The target was the transcription regulator PadR N-terminal domain-containing protein, with the sequence: MPRNDTIELGELTDSMLYILLALTEARHGYLIMQFVEELTNGRIKIGPASMYTIIKKLVNAQLIDPIDGDGKQKRYVITGQGRALVAEDLKRRQAIVDDARFILDGEGHR

The starting antibody Fv, numbered sequentially along each chain, was: VH: QVQLVQSGAEVKKPGASVKVSCKAFGYTFTSYEMHWVRQAPGQGLEWVGWIHIRGDSTNYAQKFQGRVTMTRDTSISTAYMELSRLRSDDTAVYYCARSPILSFTLDIWGQGTMVTVSS VL: DIQMTQSPSSVSASVGDRVTIACRASESINKYLNWYQQRPGKAPQLLIYAASNLQSGVPSRFSGSGSGTDFTLTINSLQPEDFATYYCQQALSHRLTFGGGTKLEIK

All structures and binding effects described here, however plausible, were computed rather than measured.

The first variant carried G to T at position H:55 (H: and L: mark the antibody's heavy and light chains; target residues have no prefix). This CDR-H2 glycine grazed E25. When introduced into this binder, the substitution was predicted to impair binding severely, and it was discarded. No reliable pose emerged, possibly because the loop could not accommodate a branched side chain.

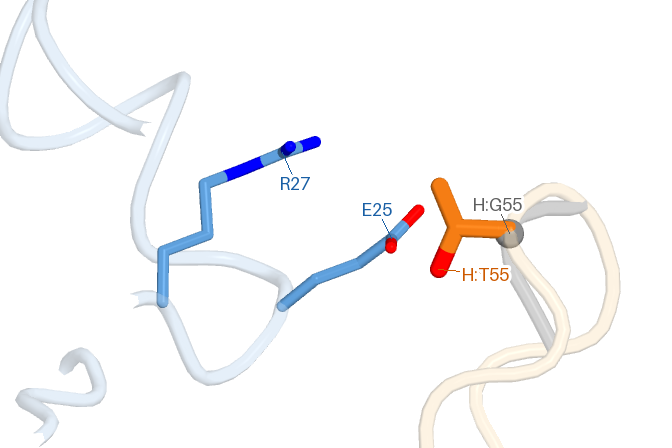
G to T at position H:55, overlaid on the parent's pose, with the old residue gray, the new one orange and target residues E25 and R27 blue. The close-ups each come from a single predicted structure, whose polar contacts are dashed; a bond that most other predictions lack is treated as absent in the text.

Y to R at position L:32 replaced a CDR-L1 ring that lay against G80, Q81 and A84. Upon this substitution, the complex was predicted to form far less readily, and the parent was kept. The variant could not be placed with confidence; a flexible, charged side chain may have suited this helical patch poorly.

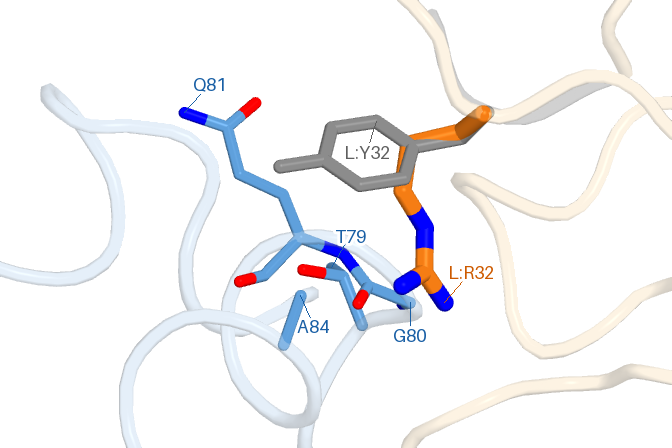
Y to R at position L:32, overlaid on the parent's pose beside G80, Q81 and A84.

L to F at position L:92 altered a CDR-L3 residue that touched Q81 and shared a backbone hydrogen bond with G80. As a result, predicted affinity increased, and the variant became the parent. Phenylalanine kept those contacts, reached Q62 and added a backbone bond with Q81, while L:S93 gained one with G80. H:F104 lost contact with T79, and L:H94 lost its backbone bond to D65. The larger ring probably seated the loop more closely against the target.

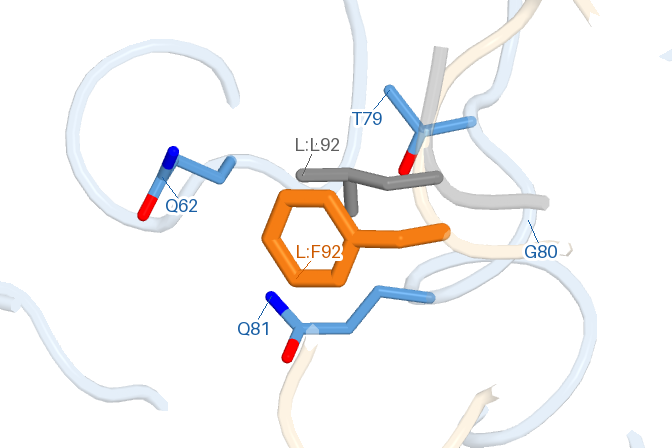
L to F at position L:92, with Q62, G80 and Q81.

D to G at position H:56 removed a CDR-H2 carboxylate in marginal contact with E25. In this binder, the substitution had essentially no effect on predicted binding and was not retained. Glycine was equally peripheral, suggesting that the side chain contributed little.

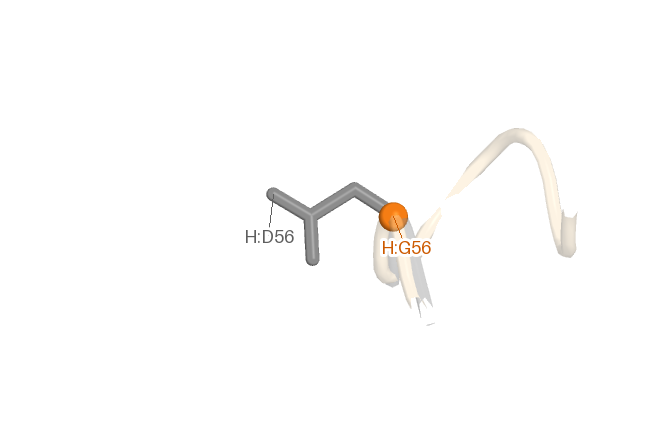
D to G at position H:56, with no target residue near enough to show.

H to S at position L:94 shortened a CDR-L3 residue that hydrogen-bonded to D65 and rested against D65, I67 and V77. Upon this substitution, the modelled complex formed more readily, and serine was carried forward. It bonded to D65 through both side chain and backbone, and touched T79 instead of I67 and V77. Elsewhere, H:S57 traded packing against E25 for a bond to the A26 backbone, and the H:T58 backbone bonded to R75. The smaller residue may have let both chains settle differently.

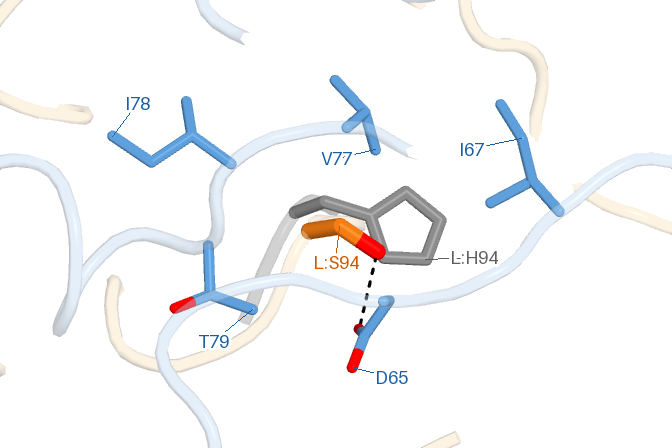
H to S at position L:94, with D65, I67, V77 and T79.

D to G at position H:56 was tested again in the new parent, where the aspartate had no persistent target contact. Computed affinity held, and the parent was unchanged. Glycine likewise made no lasting contact, and L:S94 lost its backbone bond to D65 at no evident cost.

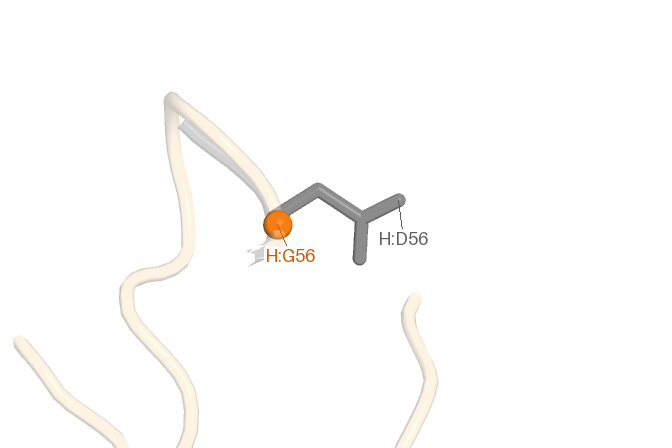
D to G at position H:56, with no target residue within drawing range.

H to A at position H:52 removed a CDR-H2 ring that leaned on E25. When introduced, the substitution improved predicted binding, and it was adopted. Alanine only brushed T24 and E25, but the H:G55 backbone and the H:S57 side chain now hydrogen-bonded to E25, and H:S57 again packed against it. Removing bulk probably let the loop close around the glutamate.

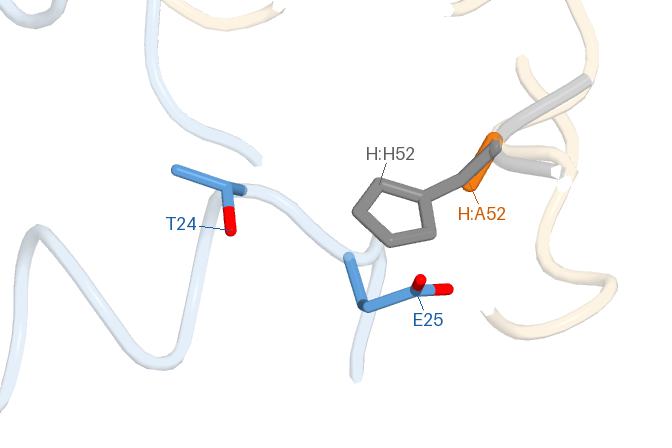
H to A at position H:52, with T24 and E25.

I to V at position H:101 trimmed a CDR-H3 residue that contacted T24 and bonded to R83 through its backbone. Upon this substitution, the modelled complex formed about as readily, and isoleucine stayed. Valine preserved both interactions, so the extra carbon appeared dispensable.

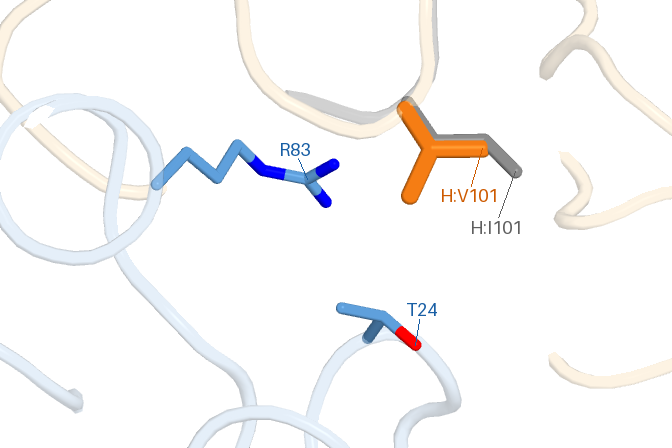
I to V at position H:101, with T24 and R83.

The next variant combined W to F at position H:50, S to A at position H:103 and N to R at position L:30. In the parent, H:W50 lay against V77, H:S103 grazed R83 and L:N30 had no stable partner. Predicted affinity held, and none of the substitutions was kept. H:F50 only skimmed V77 and R83, H:A103 remained marginal, and L:R30 hydrogen-bonded to Q81. Lost packing and the new bond may have offset each other, although their effects were not separated.

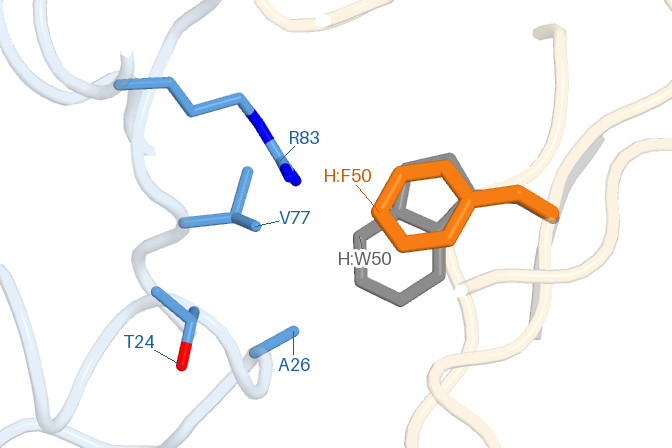
W to F at position H:50, with T24, A26, V77 and R83.

L to G at position H:102 removed a CDR-H3 side chain that sat against R83, V86 and A87. When introduced, the substitution greatly impaired predicted binding, and it was rejected. Glycine retained only a glancing contact with R83, probably leaving a hydrophobic stretch of the helix uncovered.

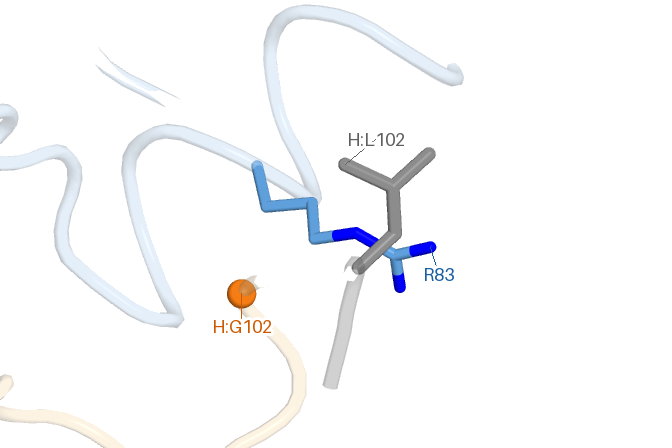
L to G at position H:102, with the parent overlaid on the variant's pose beside R83.

Another variant combined E to D at position H:33, D to G at position H:56 and Y to L at position L:32. In the parent, H:E33 in CDR-H1 formed a salt bridge with R83, H:D56 brushed E25, and L:Y32 rested on Q81 and A84. Upon these substitutions, the complex was predicted to form more readily, and all three were carried forward. H:D33 lost the salt bridge, H:G56 stayed peripheral, L:L32 kept the tyrosine's contacts, and L:N30 gained a hydrogen bond to Q81. A closer fit of CDR-L1 was one possible reason, but no single substitution could be credited.

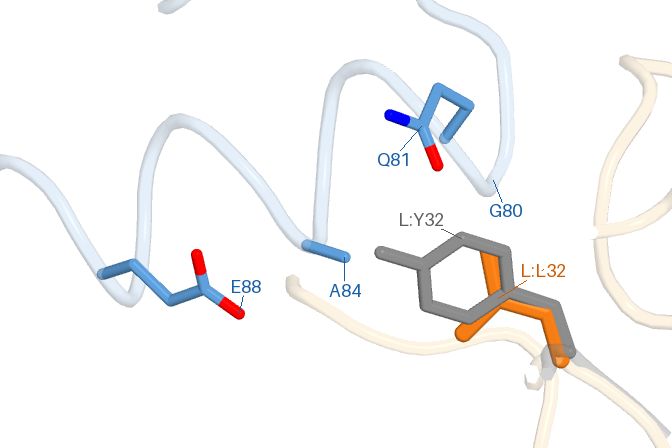
Y to L at position L:32, with G80, Q81, A84 and E88.

A to F at position H:52, T to A at position H:105 and F to L at position L:92 were then made together. H:A52 had skimmed T24 and E25, H:T105 had no lasting contact, and L:F92 had lain against Q62 and Q81. As a result of these substitutions, computed affinity decreased sharply, and the parent was kept. H:F52 pressed on E25, while H:G55 and H:S57 lost their hydrogen bonds to it. L:L92 kept its backbone bonds but no longer reached Q62, and H:A105 remained unengaged. Crowding near E25 and the missing L:92 ring may both have contributed, in keeping with the earlier single substitutions.

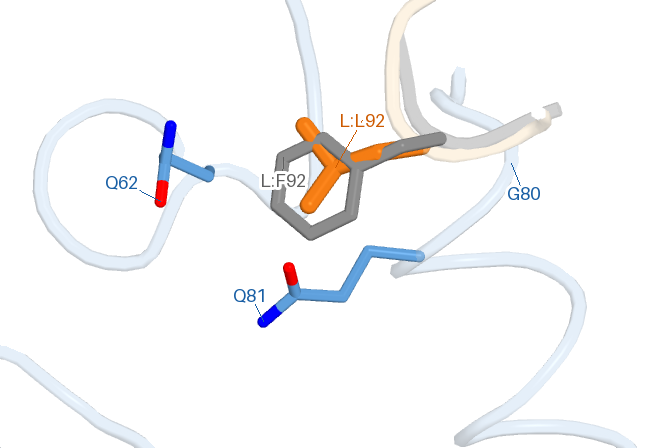
F to L at position L:92, with Q62, G80 and Q81.

I to R at position H:101 replaced the isoleucine that touched T24 and made a backbone bond to R83. In this binder, the substitution had no appreciable effect on predicted binding and was not adopted. Arginine kept the backbone bond, hydrogen-bonded to T24 and formed a salt bridge with E25, which also gained a bond from the H:G56 backbone. The cost of desolvating and ordering a long, charged side chain may have cancelled these gains.

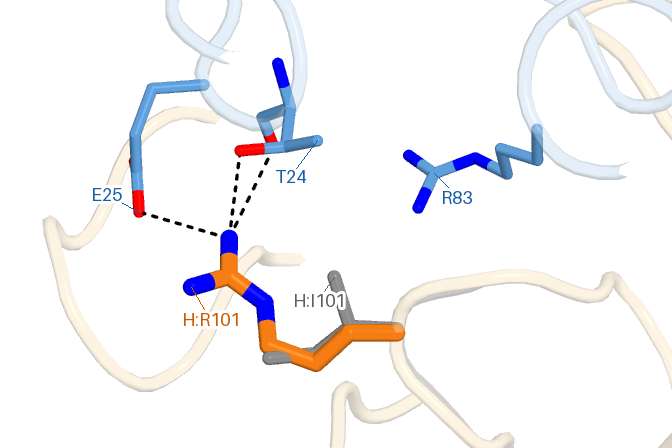
I to R at position H:101, with T24, E25 and R83.

S to A at position H:103, now tested alone, removed the hydroxyl of a CDR-H3 residue at the edge of R83. Upon this substitution, the modelled complex formed about as readily, and serine was retained. Alanine made the same faint contact, suggesting that the hydroxyl added little.

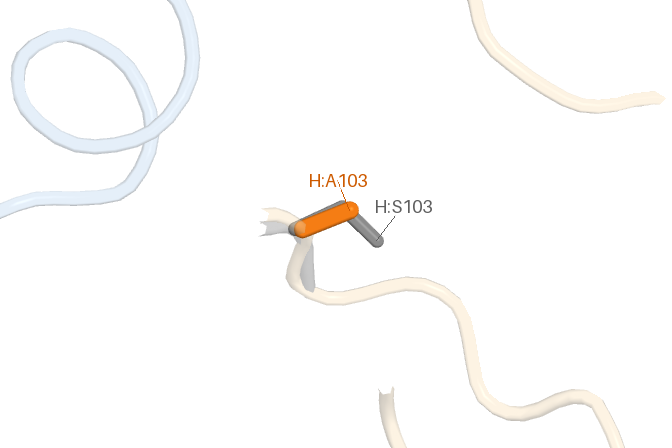
S to A at position H:103, with no target residue close enough to draw.

S to H at position H:57 enlarged a CDR-H2 residue that touched E25 and A26, bonded to E25 through both side chain and backbone, and bonded to the A26 backbone. As a result, predicted affinity decreased, and the variant was set aside. Histidine kept all but the backbone bond to E25, perhaps because its ring displaced the loop.

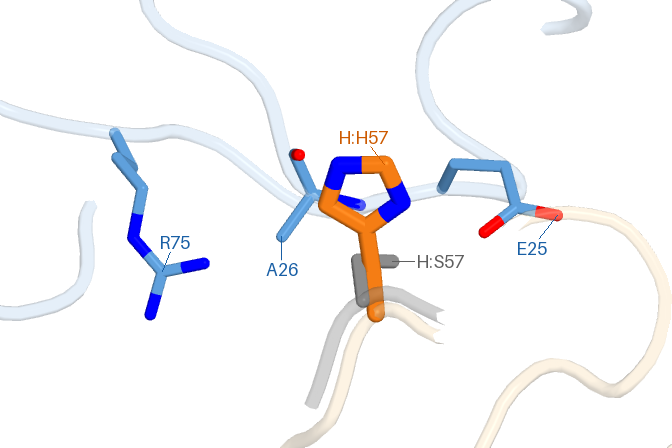
S to H at position H:57, with E25, A26 and R75.

R to E at position H:54 reversed the charge of a CDR-H2 residue that grazed E25. When introduced, the substitution left predicted binding essentially unchanged, and it was not kept. Glutamate was just as marginal, so either charge probably faced mainly solvent.

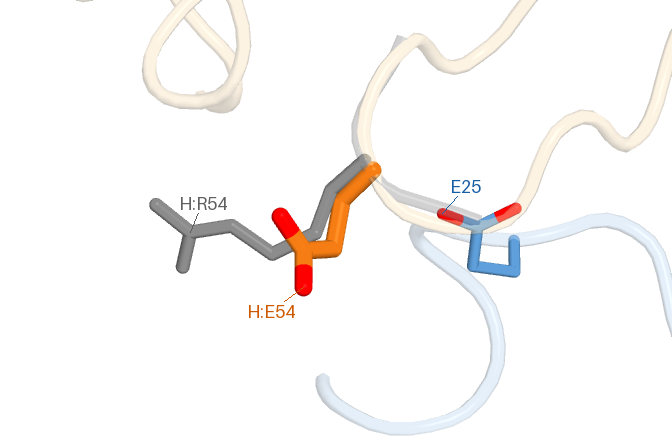
R to E at position H:54, with E25.

The best design overall carried H:D33, H:A52, H:G56, L:L32, L:F92 and L:S94. It had a confidently modelled interface and was predicted to bind far better than the starting antibody. Its sequence was: VH: QVQLVQSGAEVKKPGASVKVSCKAFGYTFTSYDMHWVRQAPGQGLEWVGWIAIRGGSTNYAQKFQGRVTMTRDTSISTAYMELSRLRSDDTAVYYCARSPILSFTLDIWGQGTMVTVSS VL: DIQMTQSPSSVSASVGDRVTIACRASESINKLLNWYQQRPGKAPQLLIYAASNLQSGVPSRFSGSGSGTDFTLTINSLQPEDFATYYCQQAFSSRLTFGGGTKLEIK

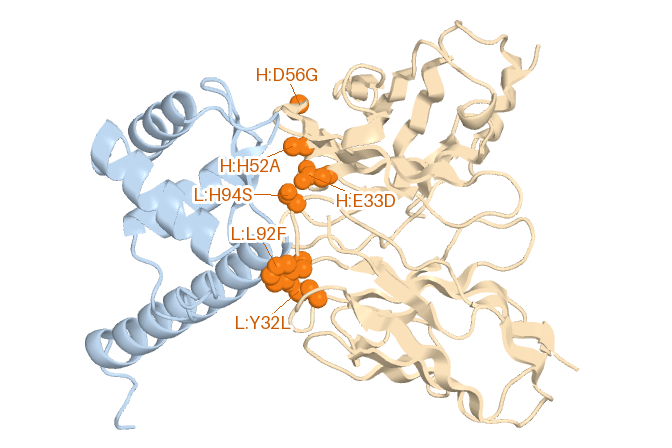
The final complex, with the target pale blue, the binder pale orange and the side chains that differ from the start as orange spheres.

Taken together, the predictions favored hydrophobic cover of the target helix from G80 to A87, supplied by H:L102, H:F104 and L:L32. Nearby, they favored an aromatic ring at L:92 reaching Q62, backbone hydrogen bonds from CDR-L3 to G80 and Q81, and a small polar residue at L:94 facing D65. Around E25, they favored a compact CDR-H2, with alanine at H:52 leaving room for H:G55 and H:S57 to hydrogen-bond. Positions H:54, H:56, H:101 and H:103 tolerated the substitutions tried, and the best design did without the salt bridge to R83. The predictions disfavored added bulk at H:52, H:55 or H:57, arginine at L:32 and loss of the H:102 side chain.